Designing a minibinder for a Kordiimonas PAS domain

A tryptophan marks one edge of our binding site, next to a run of isoleucines and phenylalanines. The site belongs to a PAS domain-containing protein from Kordiimonas, and our binder is a helical protein of 88 residues.

The target sequence is: MSEYTDLIKQIPLDPRPDLPIFSNILELYYSKRGSKILPSWSDFIITDFIGWHANMALSEKEGGDFRFRIFGTGFADLFGSDFTGKRLCESMAAGHTEACKAHFVNLVQEKHIGWVKGNLPIEGRDFLPFEVIDLPLQDDNGEVTKFLHFISV

The starting binder is: DDFEKALEALEKLEKSPDSKDKKKLKILEDLLEFLVDLYKDFDEDDDSDISKFFDVLFSILEVIIEIDGSLNKEVIKAINDFFKELFP

Predicted structure:
């Protein structure tokens, strides 16, 4: 992986990963599964995101990439740009677009959680570590068509 | 239409004579004015407009919690319906 990303990991849903910095959001996410393998976007309501909304993003499958539908202001401040409406891998993984796409293709196929660690890709902030969790969401057919993303520093 | 229902529910809350926290009610009033201005010029194809709605809705929710201590189910439903219209 590039020098700014220390870890890209794909984690099975079961057993639930023990990631203390994301424990509250993982508890929420797992509570929404019901009898389904994955939660759907329709299982969430706006109040579920109180306390996390600035550090969240929502992306939707589009061609060979994903497009951000939501990109919180905390996420934007940390990366120096608001990527709302932009393609995920093409925008955020310049120079590593194919590796980014392969990561998400695998998460879609295996229905896994993504866990990414690195340093912020912004001059003057490249010493600041970040962690992102990628949480798959299924459509009515059980296919992964969206991701919820949360960032912590 | 879902916007108008959300706005009506929020305006009813804002104008309640029982609220004791006039500073927070003024903040809510200002947020609602901003929300209306966003909607007047709303271009559903402009990602910047969509992003602003996201931020404003959460600012409104946070203020309502501070005023009321909990969220009224009718208000939550109205706001959530609009939220899901923006992000289906």
């Amino acid at each position: 992986m590039s020098e700014y990303t220390d870890l890209i990991k794909q984690i099975p849903l079961d057993p639930r990963p023990d990631l203390p910095i994301f424990s509250n959001i993982l508890e929420l996410y797992y509570s929404k599964r019901g009898s389904k393998i994955l939660p759907s976007w329709s299982d969430f309501i706006i109040t579920d995101f109180i306390g996390w909304h600035a550090n969240m993003a929502l992306s939707e499958k589009e061609g060979g990439d994903f497009r951000f539908r939501i990109f919180g202001t905390g996420f934007a401040d940390l990366f120096g740009s608001d990527f709302t409406g932009k393609r995920l891998c093409e925008s955020m993984a310049a120079g590593h677009t194919e590796a980014c796409k392969a990561h998400f293709v695998n998460l879609v196929q295996e229905k896994h959680i993504g866990w990414v660690k690195g340093n912020l890709p912004i001059e003057g902030r490249d010493f600041l570590p970040f962690e992102v969790i990628d949480l798959p969401l299924q459509d009515d057919n059980g296919e992964v068509t969206k991701f919820l993303h949360f960032i912590s520093v | 239409d879902d916007f108008e229902k959300a706005l009506e529910a929020l305006e009813k809350l804002e104008k309640s004579p029982d609220s004791k926290d006039k500073k927070k009610l003024k903040i809510l009033e200002d947020l609602l004015e901003f929300l209306v201005d966003l909607y007047k010029d709303f271009d559903e194809d402009d990602d910047s407009d969509i992003s602003k709605f996201f931020d404003v809705l959460f600012s409104i929710l946070e203020v309502i919690i501070e005023i009321d201590g909990s969220l009224n189910k009718e208000v939550i439903k109205a706001i959530n319906d609009f939220f899901k219209e923006l992000f289906p």

All structures and binding effects here are model predictions, and experiments might show something different. Each trial modifies the baseline, meaning the best design so far.

1. We begin in the binder's third helix with L61D+E62M. L61 rests against target I46, while E62 only grazes target H53. The modelled interface is plausibly far less stable, and no reliable bound arrangement emerges. A likely cost is placing a charged aspartate against a hydrocarbon side chain.

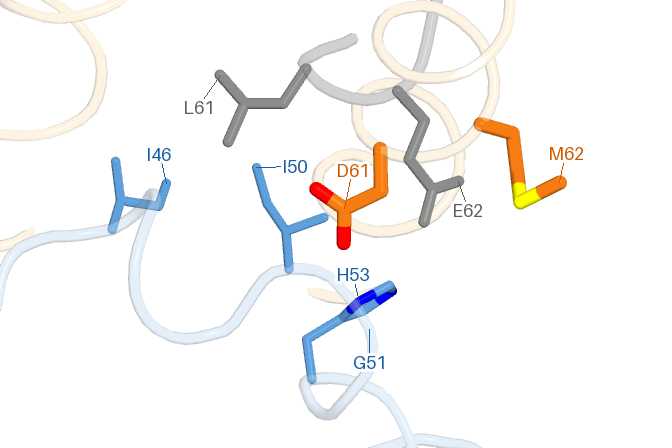
L61D+E62M overlaid on the earlier pose near target I46, I50 and H53, with old side chains gray, new ones orange and target residues blue. Only one of the repeated predictions is pictured each time, with dashes for its possible hydrogen bonds; only those that persist from model to model count as bonds in the text.

2. Next comes D47T+N80M. D47 touches target T84, and N80, in the fourth helix, contacts target I45 and I46 and hydrogen-bonds to the I46 backbone. The predicted effect on binding is strongly detrimental, leaving the binder's placement uncertain. Methionine cannot replace that polar amide, which may be the trouble.

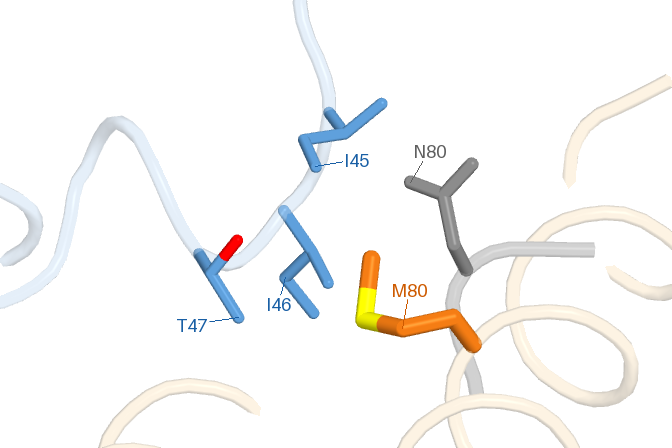
N80M overlaid on the earlier pose beside target I45, I46 and T47.

3. In D47Q+F87Y, we revisit the T84 contact and alter the binder's tail, where F87 lies against target R69 and I70 and its backbone hydrogen-bonds to target W41. This binder underperforms the baseline in the prediction. Yet those contacts survive, Y87 also leans on W41, and binder D55 gains a hydrogen bond to target T73. The contacts don't explain the decline.

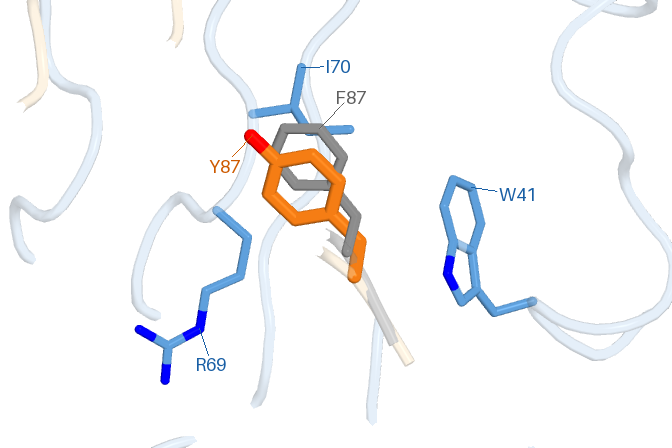
F87Y with target W41, R69 and I70.

4. Consider F54Q+E62K+K84S. F54 nestles among target H53, M56 and I70, and E62 skims H53. K84 lies along target W41 and hydrogen-bonds to the backbone of W41 and F44. Here's what the trio does: it lowers predicted affinity sharply, with no dependable docking. Shrinking side chains at two separate contact points may be too much.

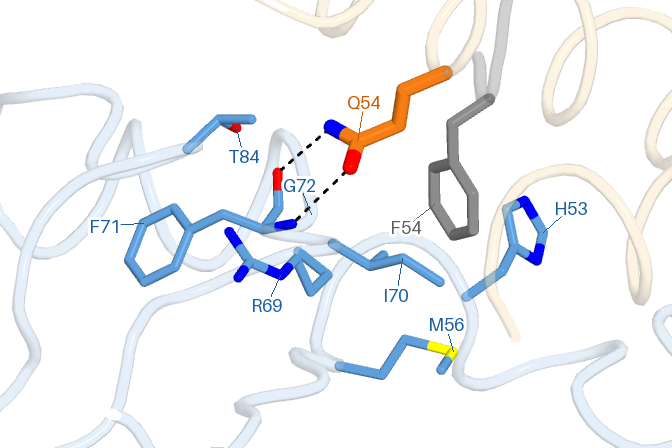
F54Q with target H53, M56, I70 and their neighbors.

5. D41K+F54H pairs a charge reversal in the second helix, where there is no steady target contact, with a new ring facing target H53, M56 and I70. Predicted affinity turns out lower. H54 keeps H53 and I70 but loses M56, though we cannot separate that from the charge change.

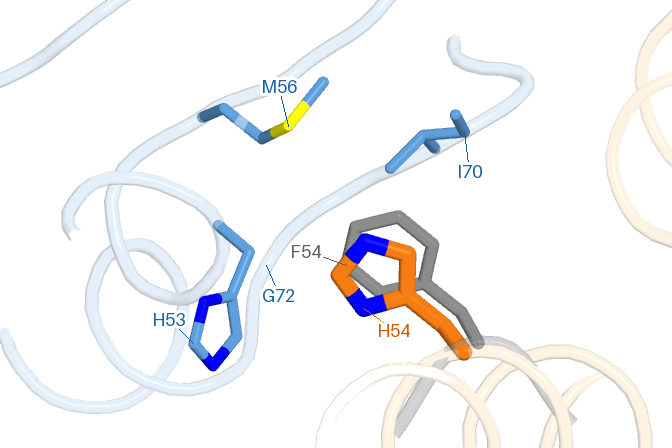
F54H with target H53, M56, I70 and G72.

6. F54K+N80K puts lysines in place of that same phenylalanine and the asparagine bonded to target I46. The modelled interface is plausibly much less stable, without a convincing complex. Both charges would sit beside isoleucines, probably a poor trade for the water they give up.

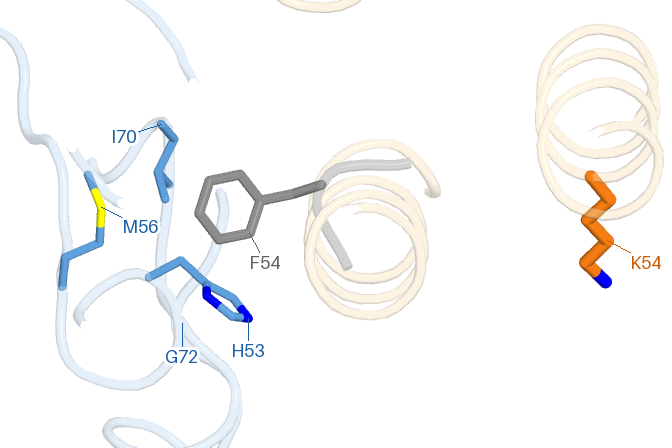
F54K overlaid on the earlier pose near target H53, M56 and I70.

7. Now take K23G+F54H+N72T. Neither K23, in the second helix, nor N72, in a loop, steadily touches the target, while F54 meets target H53, M56 and I70. The predicted effect is favorable, and this becomes the baseline. H54 again holds H53 and I70, and binder L61 now reaches target I50. Since F54H also appears in trial 5, its companions evidently matter, perhaps through the binder's fold.

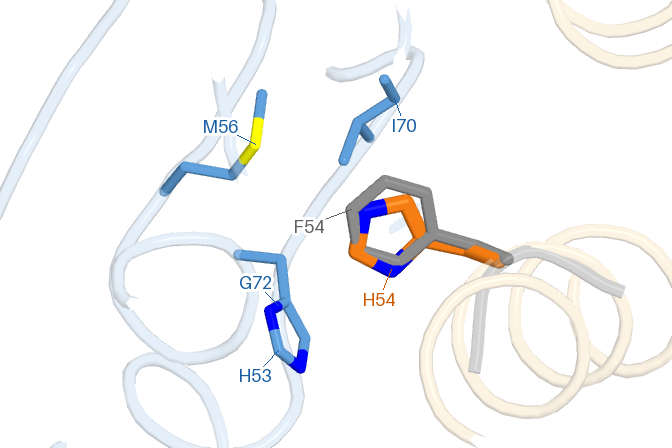
F54H beside target H53, M56, I70 and G72.

8. With S51Y+I79V+N80E, we change a serine hydrogen-bonded to target D82 and T84, plus two neighbors of target I46. This binder is predicted to underperform the baseline badly. Y51 lies against target T73, D82 and T84 without those bonds. V79 still meets I46, and E80 keeps the backbone bond but no longer nestles against I46. Binder K84 also loses its bond to target W41, so the damage may be spread out.

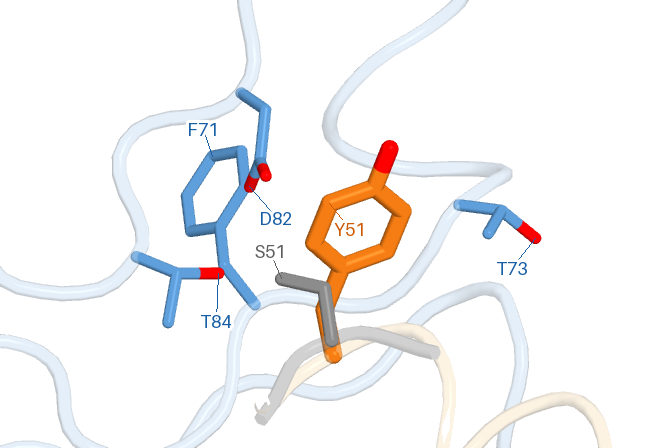
S51Y with target F71, T73, D82 and T84.

9. F83R+K84Y+P88V reworks the binder's far end. F83 contacts target W41, I46 and I70, K84 bonds to the target's W41 and F44 backbone, and the P88 backbone bonds to target K146. Together they cut predicted affinity steeply, and no trustworthy pose remains. Arginine seems ill-suited to F83's nonpolar surroundings, though all three could contribute.

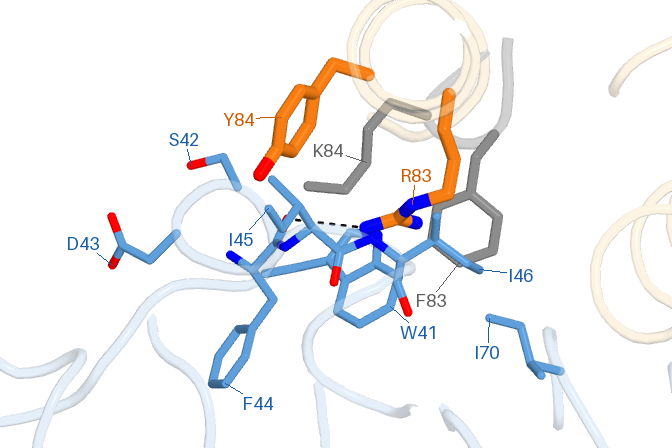
F83R+K84Y with target W41, F44, I46 and I70.

10. L57F+L61K replaces two leucines that touch target I46, with L61 also meeting target I50. Computed affinity turns out much lower, and the binder finds no clear seat. As in trial 1, a charge at position 61 probably clashes with its greasy neighbors, and the larger F57 may add crowding.

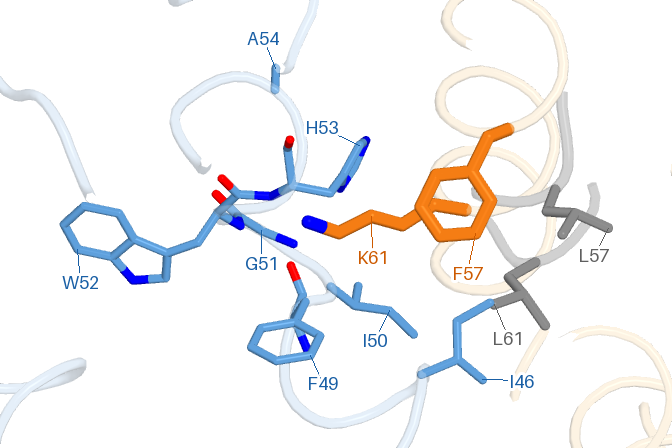
L57F+L61K overlaid on the earlier pose near target I46, F49 and I50.

11. In F3Y+K22D+F58G, the first two positions have no steady target contact, whereas F58 spans target I46, F49, I50 and H53. The modelled interface is plausibly far less stable. G58 merely brushes H53, and small gains elsewhere probably cannot make up for the space the ring leaves.

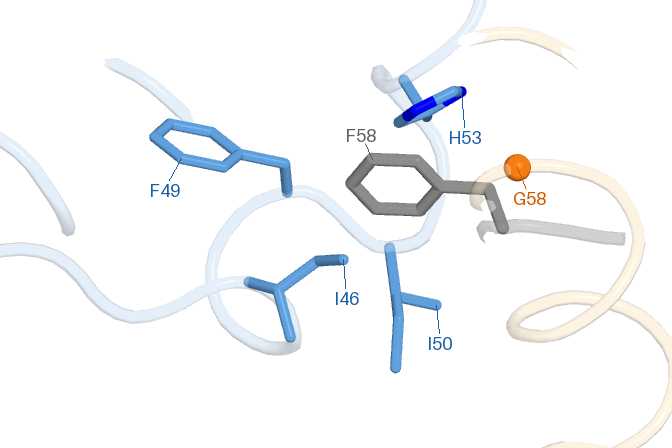
F58G with target I46, F49, I50 and H53.

12. E62D+I65T+I76S involves two light contacts, E62 with target H53 and I65 with target I50, and a firmer one, I76 with target T47. The predicted effect is strongly detrimental. D62 gains a hydrogen bond to H53 and T65 settles against I50, but S76 hardly reaches T47. Binder H54 loses H53, and binder D47 and S51 lose target T84, suggesting an unhelpful shift in seating.

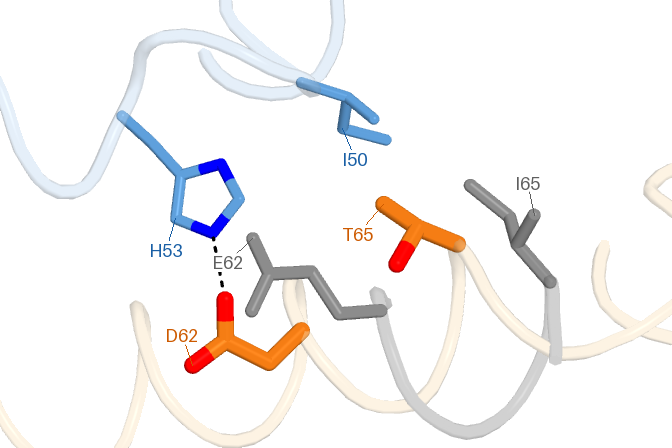
E62D+I65T near target I50 and H53, with the old binder overlaid on the new pose.

13. F58M+I76L+I79V keeps everything hydrophobic while changing the ring beside target F49 and the isoleucines touching target T47 and I46. The variant falls far behind the baseline in the prediction, with no credible bound geometry. Shape, then, probably matters as well as greasiness.

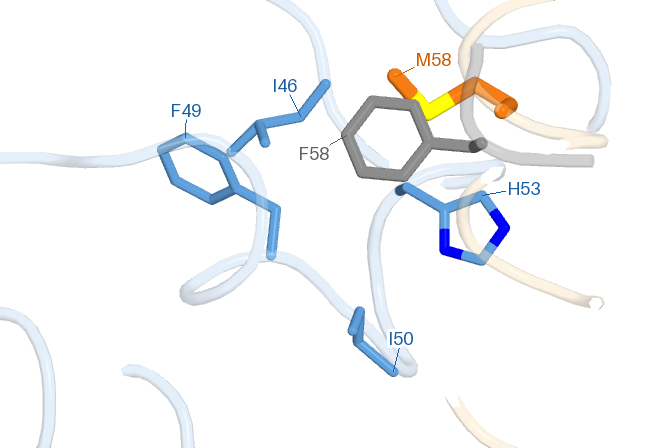
F58M with target I46, F49, I50 and H53.

14. S51M+I79V replaces the serine bonded to target D82 and T84 and shortens the isoleucine against target I46. The pair raises predicted affinity and becomes the baseline. M51 stretches across target F71, G72, T73, A76 and D82, while V79 only skims I46. Binder H54 regains target M56, and binder F83 reaches target F49. Methionine's broad, flexible fit is a plausible reason, although it is not tested alone.

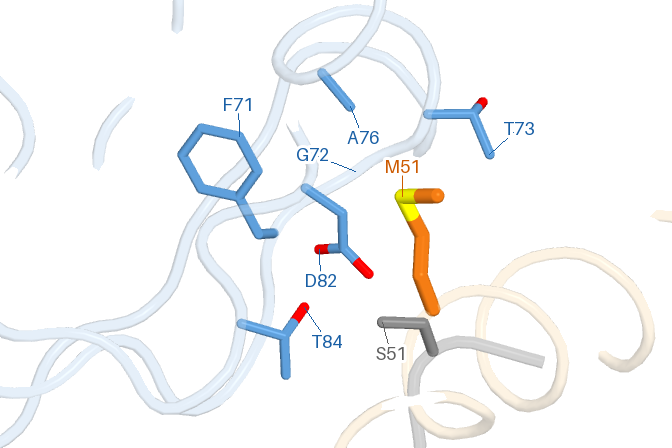
S51M with target F71, G72, T73, A76, D82 and T84.

15. S59D+S70P+K84H changes two serines without steady target contacts and the lysine bonded to the target's W41 and F44 backbone. Predicted affinity turns out about the same, so the baseline stays. H84 loses the W41 bond but still lies against that residue and bonds to F44, which may be enough.

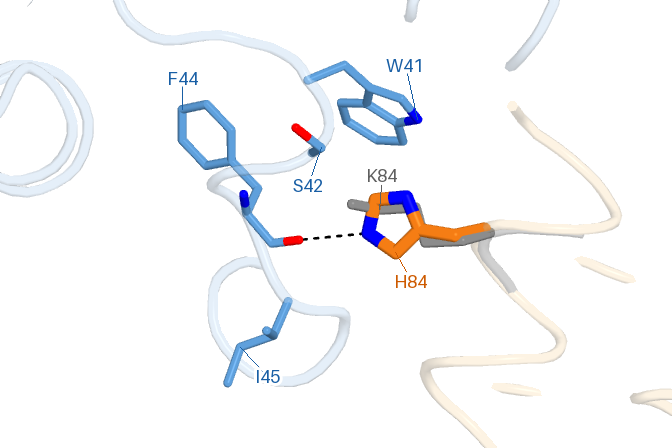
K84H with target W41, S42, F44 and I45.

16. M51L+F58M+F82L alters the methionine beside target F71 and A76, the ring beside target F49, and F82, which has no steady target contact. The modelled interface is plausibly far less stable, with no settled pose. F58M recurs from trial 13, making it a suspect, though branched leucine may also fit poorly at position 51.

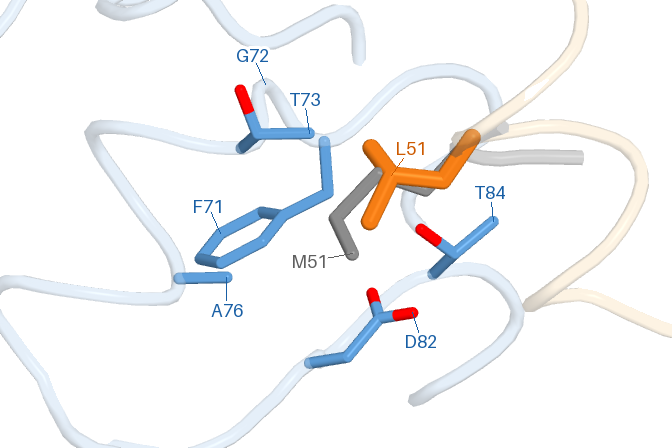
M51L with target F71, G72, T73, A76 and D82.

The best design overall comes from trial 14 and carries K23G+S51M+F54H+N72T+I79V. It is predicted to bind far better than the start, with a confidently modelled interface.

Its sequence is: DDFEKALEALEKLEKSPDSKDKGKLKILEDLLEFLVDLYKDFDEDDDSDIMKFHDVLFSILEVIIEIDGSLTKEVIKAVNDFFKELFP

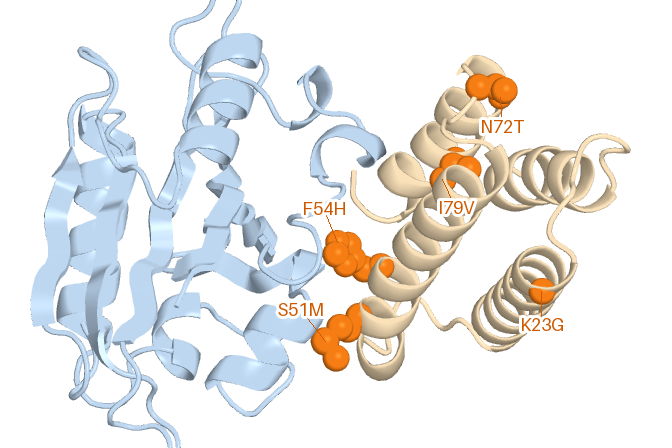
The final complex, with the target pale blue, the binder pale orange and side chains that differ from the start as orange spheres.

So what does this target want? The predictions favor a hydrophobic center, with binder L57, F58, L61 and F83 covering the patch formed by target I46, F49 and I50, and binder I76 against target T47. They favor a ring at binder position 54 facing target H53, M56 and I70, and methionine at position 51 reaching toward target F71 and A76.

Around that center, they favor polar groups that meet the target's backbone: asparagine at binder position 80 for I46, and lysine or histidine at 84 beside W41 and F44. The binder's F87 and P88 add backbone bonds to target W41 and K146.

Because substitutions come in groups, the warnings are inferences. Avoid charges at binder positions 54, 61, 80 and 83, keep the ring at 58, and don't assume that an extra hydrogen bond improves predicted binding.